# Designing a minibinder against a tail fiber assembly protein

The target is a tail fiber assembly protein from Enterobacteriaceae.

Target sequence: MNNYIYSPSRNMFYPLSLQDVYEQAGEWPEDGAEVDDAVYMEFAANTPLKGKCRAAGQDGCPVWVDLPDPDLDTVIAEARQEKKRLQIAATEVIAPLERAVRLGMATEEEMVLLTEWEKYSVLLNRVDVSKPMDITWPEMPDVA

Starting binder sequence: MLTAKEALEEIKKILEERKGTKSEIREKIEKVLEEGFEYLDELKEEGEEESKKYKLSAIAIYPVFDYIQGYGDNFDYEELLELVDKLLKVLQ

A model of the two together, with the target as the first chain:
């Protein structure tokens, strides 16, 4: 019936089918309790929602908890890094399209795509990362 | 496809280099874990699911996967490095 245990002290799941090898390695948790497979599916099989992580609840069962807000300097640095990453990606898409247009070799579809990516790049450059809670990221165009 | 040891060594390298945001790092780790799971699937298809080789490989990979699934983009570098180092010792 149940295929997993959950260890609240380790905040981890262990499959019962591997118990013997975990024990031989000295890594089977002493505080493990069997859980319904549905609990495993909810808390281990899926990536957690943004801003949440798994933790041991008061009763020793897994729960989702909200992460504390990071400090402002950290959030600004992360937004700056994301902006830079997106700017580089946009430049890599735009450069070959610009060459095709400059050389008179662009298809109609390539001309449209270039315009969409150039608009995106302009809006992206205007994003103010110093107020990260107010950021609205421009929507990335489709990649050809 | 990577053996469990190869996957853990690559994950350790990713964590030590720390190139990118935590989200980018998590995605790199997930790709390495997929290669490790492909190796486990191959052993399983060869009928080795009950073998010590399969089971040692499984206990070396699944804890990293479970950690990432629990913490997502909010993993702690030092905690995950300690886990990976412990798992590499299990495989020695």
């Amino acid at each position: 019936m149940n295929n997993y245990i959950y260890s609240p002290s380790r905040n981890m799941f262990y499959p019962l089918s591997l118990q013997d090898v975990y024990e031989q390695a000295g890594e089977w948790p002493e505080d493990g309790a069997e859980v319904d497979d549905a609990v495993y599916m909810e808390f281990a099989a899926n990536t957690p929602l943004k801003g949440k992580c798994r933790a041991a609840g008061q009763d020793g069962c897994p729960v989702w908890v909200d992460l504390p807000d990071p400090d402002l300097d950290t959030v600004i640095a992360e937004a700056r890094q994301e902006k830079k990453r997106l700017q580089i990606a946009a430049t890599e898409v735009i450069a070959p399209l610009e060459r095709a247009v400059r050389l008179g070799m662009a298809t109609e579809e390539e001309m449209v795509l270039l315009t969409e990516w150039e608009k995106y790049s302009v809006l992206l450059n205007r994003v103010d990362v110093s107020k990260p809670m107010d950021i609205t990221w421009p929507e990335m165009p489709d990649v050809a | 496809m990577l053996t469990a040891k190869e996957a853990l060594e690559e994950i350790k390298k990713i964590l030590e280099e720390r190139k990118g945001t935590k989200s980018e790092i998590r995605e790199k780790i997930e790709k390495v874990l997929e290669e490790g799971f492909e190796y486990l699937d191959e052993l399983k298809e060869e009928g080795e699911e009950e073998s010590k080789k399969y089971k040692l490989s499984a206990i070396a990979i699944y804890p990293v996967f479970d950690y990432i699934q629990g913490y997502g983009d909010n993993f702690d570098y030092e905690e995950l490095l300690e886990l990976v180092d412990k798992l590499l010792k299990v495989l020695q």

All structures and outcomes described here are computed predictions, with no laboratory measurement behind them.

## Trial 1: K19E/I59M

The binder with K19E/I59M is predicted to outbind the starting design and becomes the current lead. In binder helix 3, Ile59 rests against target Leu18, Val21 and Tyr22. The longer, more flexible methionine trades target Leu18 for Ala25 and may fit this hydrophobic patch better. Binder loop position 19 makes no lasting contact in either form, although its contribution cannot be separated.

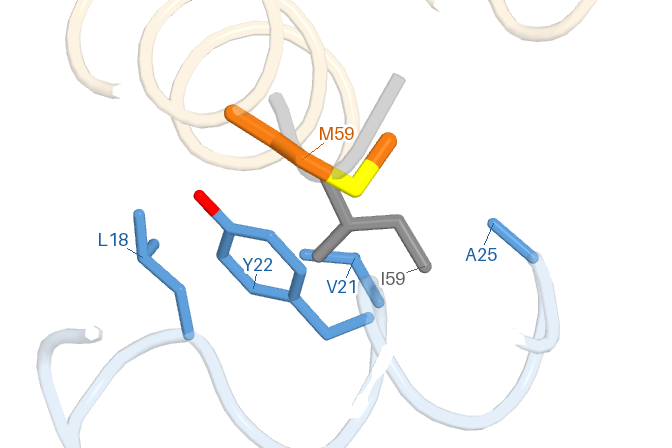
I59M beside target Leu18, Val21, Tyr22 and Ala25, with the old side chain gray, the new one orange and target residues blue. Dashes in these pictures mark polar contacts in a single prediction; only those that persist from model to model count as bonds in the text.

## Trial 2: P63S/Q69K

Carrying P63S/Q69K, the modeled complex appears about as stable as that of the current lead, which is retained. Binder Ser63 replaces proline's packing against target Tyr22 with a hydrogen bond. Binder Gln69 hydrogen-bonds to the target backbone at Ala44 and Asn46, whereas lysine only grazes that stretch. A gain and a loss may be canceling.

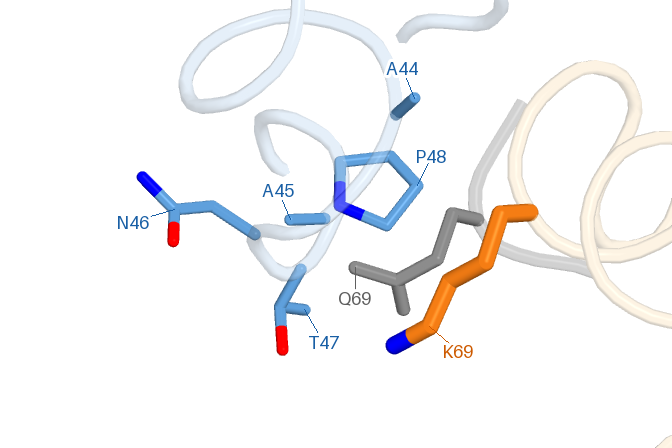
Q69K beside target residues Ala44 through Pro48.

## Trial 3: F65N/D66S

Modeled here is F65N/D66S, which appears to impair binding. Binder position 65 is peripheral in both forms. Binder Ser66 preserves hydrogen bonding to target Phe13 and Arg54, but lacks aspartate's salt bridge to that arginine and its packing against target Met12 and Phe13. The missing charge is a plausible cause.

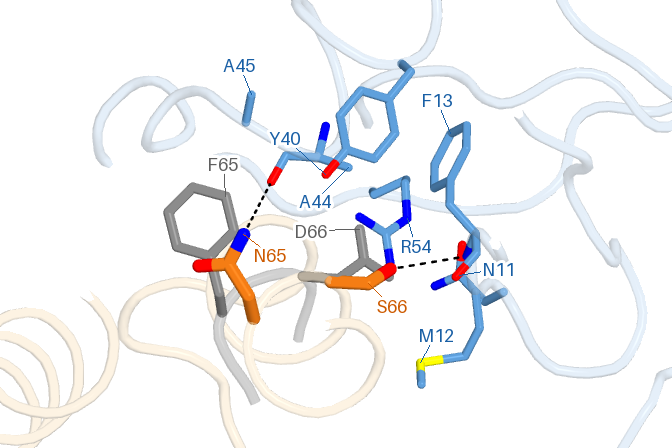
F65N/D66S with target Met12, Phe13, Ala44 and Arg54.

## Trial 4: K52R/Y71E

Introduced into the current lead, K52R/Y71E produces a predicted loss in binding. Binder Arg52 gains a hydrogen bond to target Gln24, while the bond from binder Tyr71 to target Asn11 disappears. Glutamate scarcely reaches this surface, suggesting that the longer aromatic side chain suits it better.

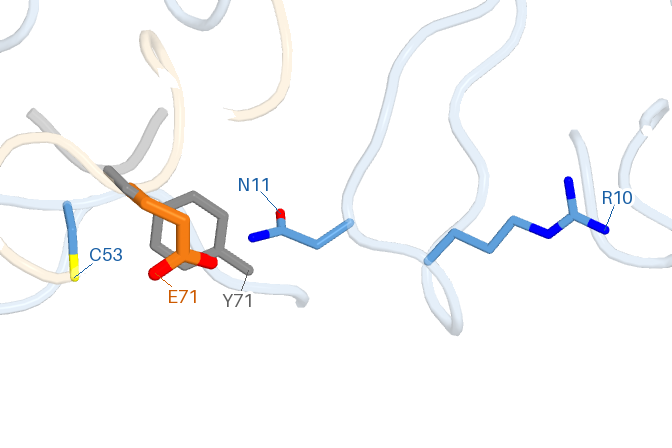
Y71E near target Arg10, Asn11 and Cys53.

## Trial 5: P63L/F65Y

The binder with P63L/F65Y is expected to underperform the current lead. Binder Leu63 extends beyond target Tyr22 to Met12, Tyr14 and Glu27, while binder Tyr65 stays peripheral. Elsewhere, binder Ala58 and Gln69 lose their packing against target Leu18 and Ala44, respectively. The added bulk may keep the helix from seating evenly.

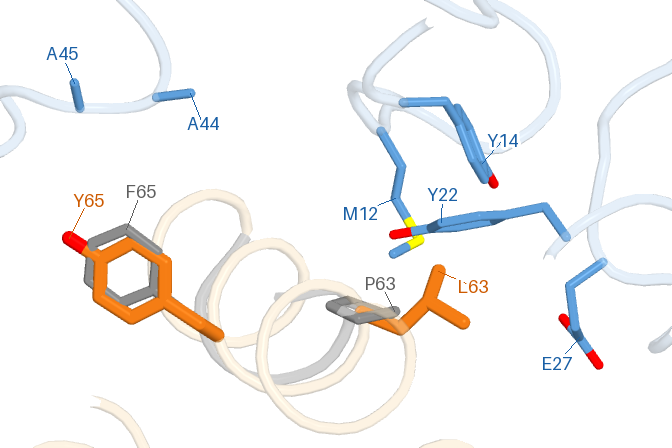
P63L/F65Y with target Met12, Tyr14, Tyr22, Glu27, Ala44 and Ala45.

## Trial 6: A58V/K86S

With A58V/K86S, the computed complex appears far less stable than that of the current lead. Binder Val58 loses alanine's contact with target Leu18, and binder Ser86 offers target Glu27 a hydrogen bond in place of a salt bridge. The binder shifts, separating its Lys55 from target Asp20 and Val21. Crowding by the branched valine, the lost charge, or both could be responsible.

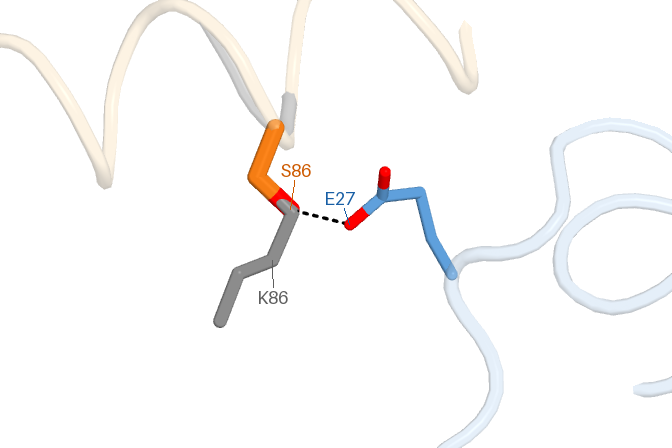
K86S beside target Glu27, with the old binder superimposed on the new pose.

## Trial 7: G20E/K86W

When G20E/K86W is modeled, binding appears essentially unaffected, and the current lead stands. Binder Glu20 finds no stable partner. Binder Trp86 gives up the salt bridge but lies against target Ala25 and Glu27, while binder Val90 loses contact with that alanine. New packing may compensate for the lost charge pair.

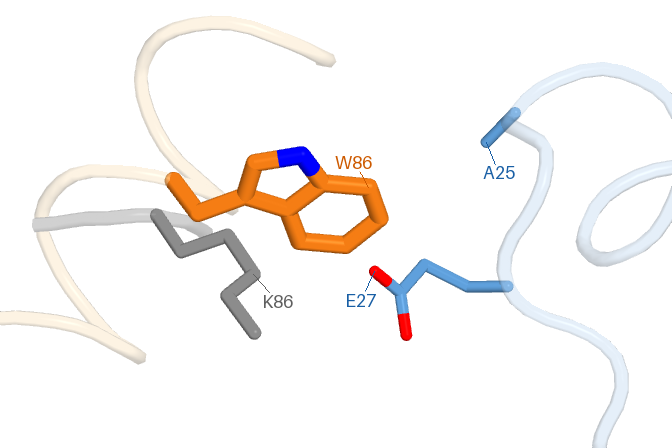
K86W beside target Ala25 and Glu27.

## Trial 8: R18H/K55W

Adding R18H/K55W to the current lead produces a large predicted loss in binding. Beforehand, binder Lys55 lies across target Leu18 and Val21 and pairs with Asp20, and the backbone of binder Arg18 bonds to target Gln81. The mutant cannot be placed reliably on the target, so a poor fit of the bulky tryptophan is only a conjecture.

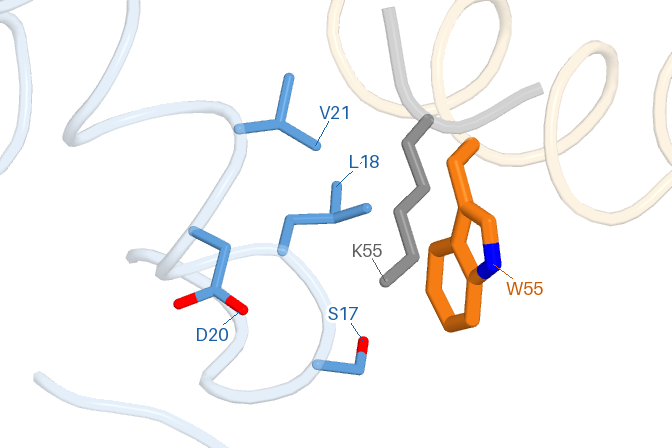
K55W with target Ser17, Leu18, Asp20 and Val21.

## Trial 9: R18K/Q69E

The binder with R18K/Q69E falls far short of the current lead in predicted binding. Binder Lys18 loses the bond to target Gln81, and binder Glu69 loses those to the target backbone at Ala44 and Asn46. Unlike glutamine, a charged glutamate side chain cannot donate hydrogen bonds to carbonyl oxygens, which may explain part of the drop.

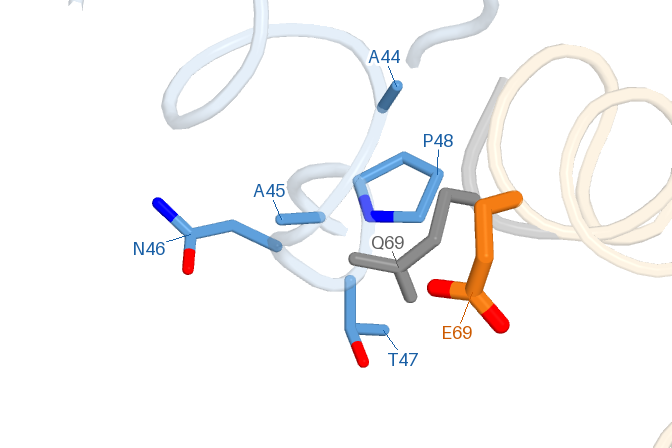
Q69E beside target residues Ala44 through Pro48.

## Trial 10: K55R/G70P

Carrying K55R/G70P, the modeled complex appears much less stable than that of the current lead, and no dependable arrangement emerges. Arginine conserves the charge at binder position 55. Proline is the likelier culprit: binder Gly70 bonds backbone to backbone with target Arg54, and proline both restricts the main chain and removes its amide hydrogen.

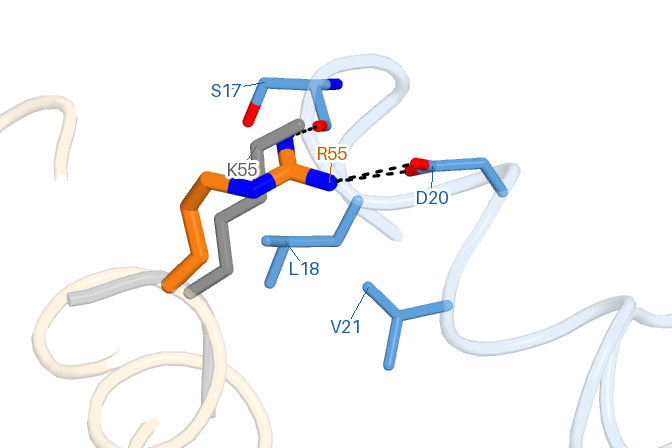
K55R with target Ser17, Leu18, Asp20 and Val21.

## Trial 11: L56D/P63S

The pair modeled here is L56D/P63S, which appears to enhance binding and joins K19E/I59M in the current lead. Binder Ser63 again hydrogen-bonds to target Tyr22, this time with binder Gln69 intact. Binder Asp56 largely gives up leucine's contact with target Val21, and binder Lys86 and Val90 also lose packing. The serine hydroxyl is the most visible explanation, though the aspartate may contribute.

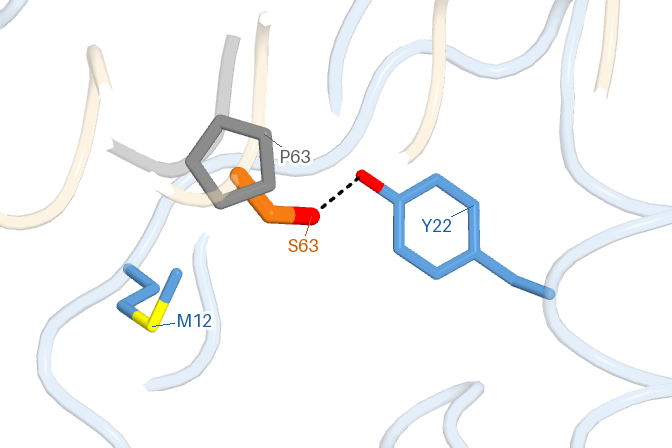
P63S beside target Met12 and Tyr22.

## Trial 12: K52R/Q69K

Placed in the current lead, K52R/Q69K produces a computed loss in binding. Binder Arg52 makes no persistent contact, and binder Lys69 again forfeits glutamine's bonds to the target backbone. This supports the idea that Q69K offsets a benefit from P63S in trial 2.

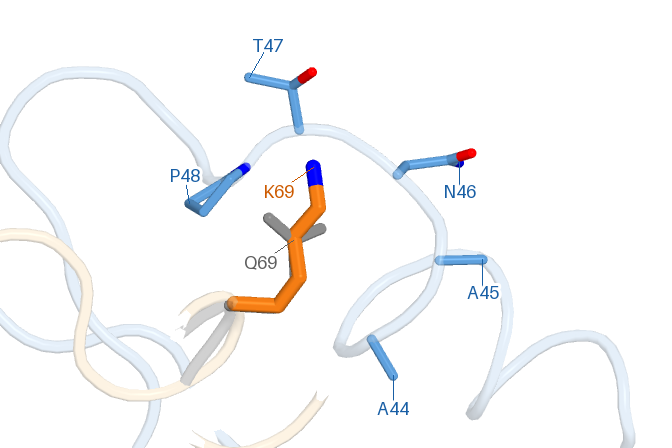
Q69K alongside target residues Ala44 through Pro48.

## Trial 13: D66S/Y71E

The binder with D66S/Y71E is predicted to underperform the current lead. Binder Ser66 loses the salt bridge to target Arg54, and binder Glu71 loses tyrosine's hydrogen bond and packing with target Asn11. Both losses echo trials 3 and 4, suggesting that these polar interactions matter, although neither is tested alone.

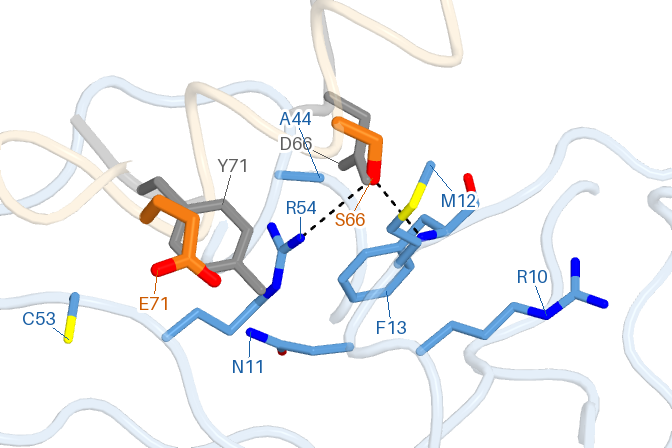
D66S/Y71E with target Asn11, Phe13, Cys53 and Arg54.

## Trial 14: Q69R/N74D

With Q69R/N74D, the predicted complex appears less stable than that of the current lead. Binder Arg69 keeps the hydrogen bond to the target backbone at Ala44 but loses that at Asn46. Binder position 74 touches target Pro68 either way. Glutamine's compact amide may bridge this backbone better, though the new charge at 74 could also matter.

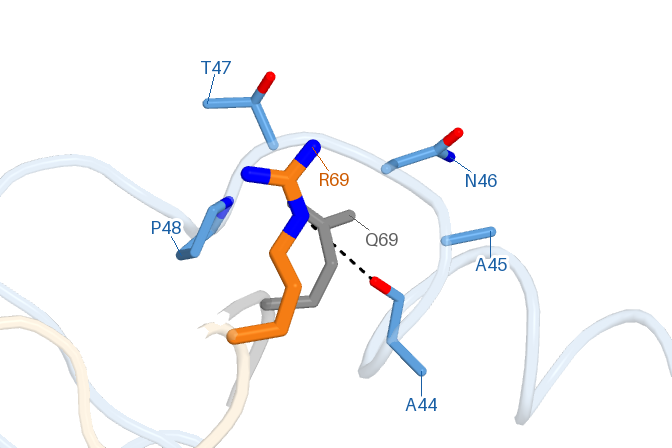
Q69R beside target residues Ala44 through Pro48.

## Trial 15: K52R/Y62H

As modeled, K52R/Y62H leaves binding about the same and is not carried forward. Binder Arg52 hydrogen-bonds to target Gln24. Binder His62, replacing a marginally engaged tyrosine, bonds to the target backbone at Phe13 and rests on Pro15. These new polar contacts may only repay the cost of displacing water.

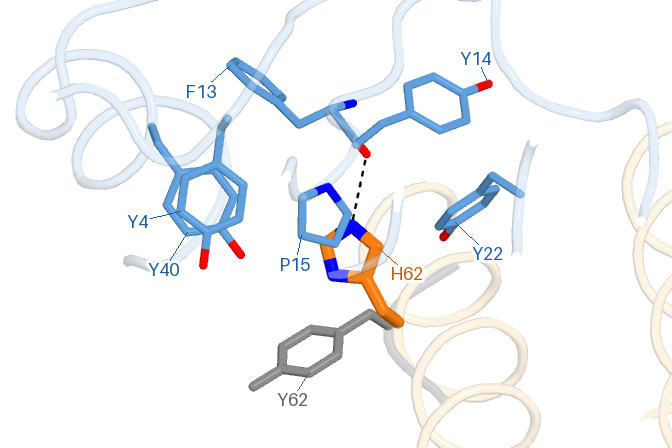
Y62H with target Phe13, Pro15 and Tyr40.

## Trial 16: E24R/K55L

Introduced into the current lead, E24R/K55L produces no net change in predicted binding and is set aside. Binder position 24 has no steady partner. Binder Leu55 keeps contact with target Val21 but loses Leu18 and the salt bridge to Asp20, suggesting that this charge pair is dispensable when some hydrophobic contact remains.

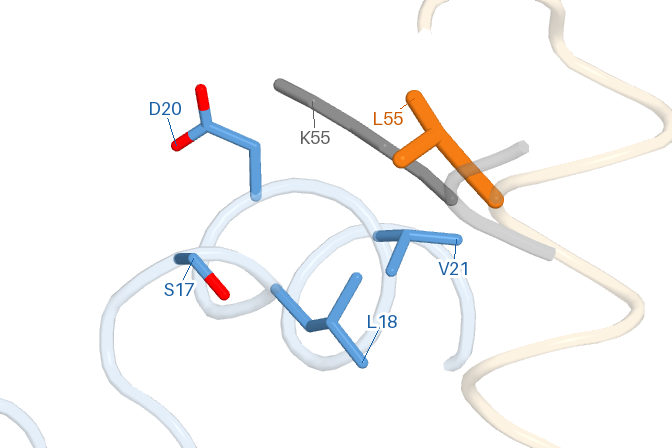
K55L with target Ser17, Leu18, Asp20 and Val21.

## Trial 17: E24R/G70N

The binder with E24R/G70N is expected to bind far more weakly than the current lead. Binder Arg24 pairs with target Glu82 but also approaches the like-charged target Arg85. Binder Asn70 bonds to target Arg54 through its side chain, replacing glycine's main-chain link, and binder Asp66 loses its hold on target Phe13. Since E24R is tolerated in trial 16, crowding at binder position 70 is the likelier cause.

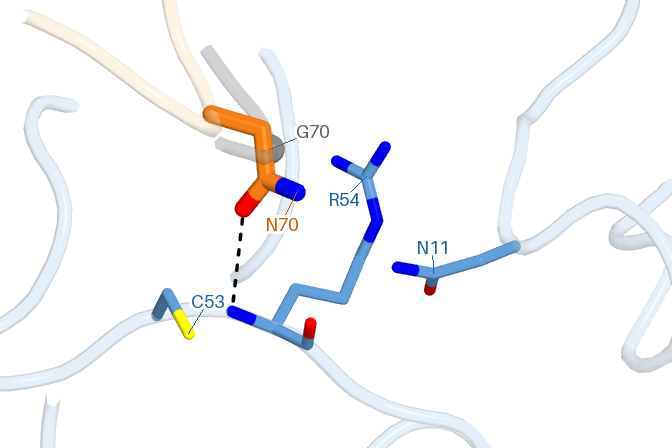
G70N near target Asn11, Cys53 and Arg54.

## Trial 18: R18K/M59F

Carrying R18K/M59F, the computed complex appears far less stable than that of the current lead. Binder Phe59 keeps methionine's partners and adds target Glu27, while binder position 18 has no lasting contact before or after. The contacts do not explain the drop. The rigid ring may fit poorly, but R18K also accompanies the large loss in trial 9.

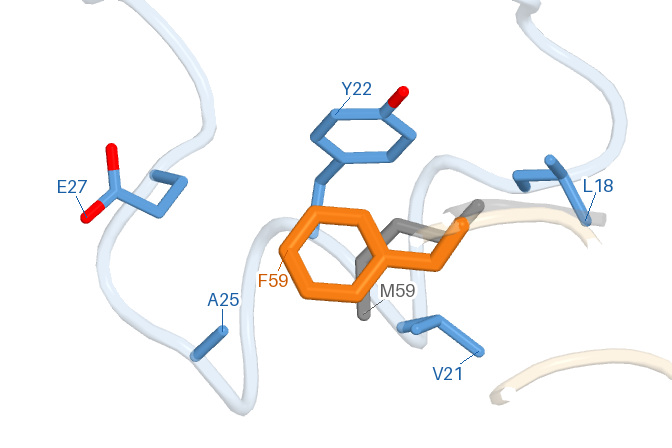
M59F with target Leu18, Val21, Tyr22, Ala25 and Glu27.

## Trial 19: K55H/D66E

Modeled in this case is K55H/D66E, which appears to impair binding severely, leaving no trustworthy placement to inspect. Histidine lacks the reach and steady charge of binder Lys55. Glutamate keeps the charge of binder Asp66, but may be too long to engage target Phe13 and Arg54 together.

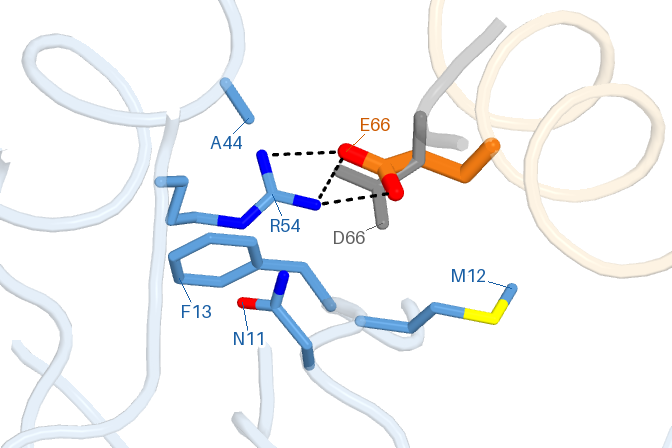
D66E with target Asn11, Met12, Phe13, Ala44 and Arg54.

## The final design

The best design comes from trial 11. It carries K19E/L56D/I59M/P63S, has a confidently modeled interface, and is predicted to bind far better than the starting design.

Final binder sequence: MLTAKEALEEIKKILEEREGTKSEIREKIEKVLEEGFEYLDELKEEGEEESKKYKDSAMAIYSVFDYIQGYGDNFDYEELLELVDKLLKVLQ

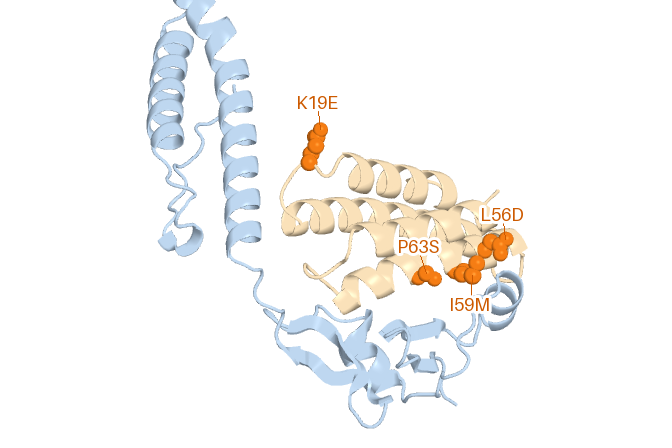
The final complex, with the target pale blue, the binder pale orange and side chains that differ from the start as orange spheres.

## What the predictions favor

Binder helix 3 carries most of the interface, and because the mutations come in pairs, each preference is an inference. Facing target Leu18, Val21, Tyr22 and Ala25, the predictions favor a small alanine at binder position 58, a flexible methionine at 59 and a small hydroxyl side chain at 63. Lysine or leucine serves at binder position 55, and lysine or tryptophan at 86 in helix 4.

The polar contacts appear to demand close geometric matches. The predictions favor binder Asp66 between target Phe13 and Arg54, binder Gln69 against the target backbone at Ala44 and Asn46, binder Gly70 for close approach to target Arg54, and binder Tyr71 against target Asn11.

The binder changes to avoid, on this evidence, are added bulk at 58, 63 or 70, aromatic rings at 55 or 59, charged residues at 69, glutamate at 71, and a change of length or charge at 66. Replacing binder Arg18 or shortening Lys86 to serine also warrants caution, since each appears only in designs with large predicted losses.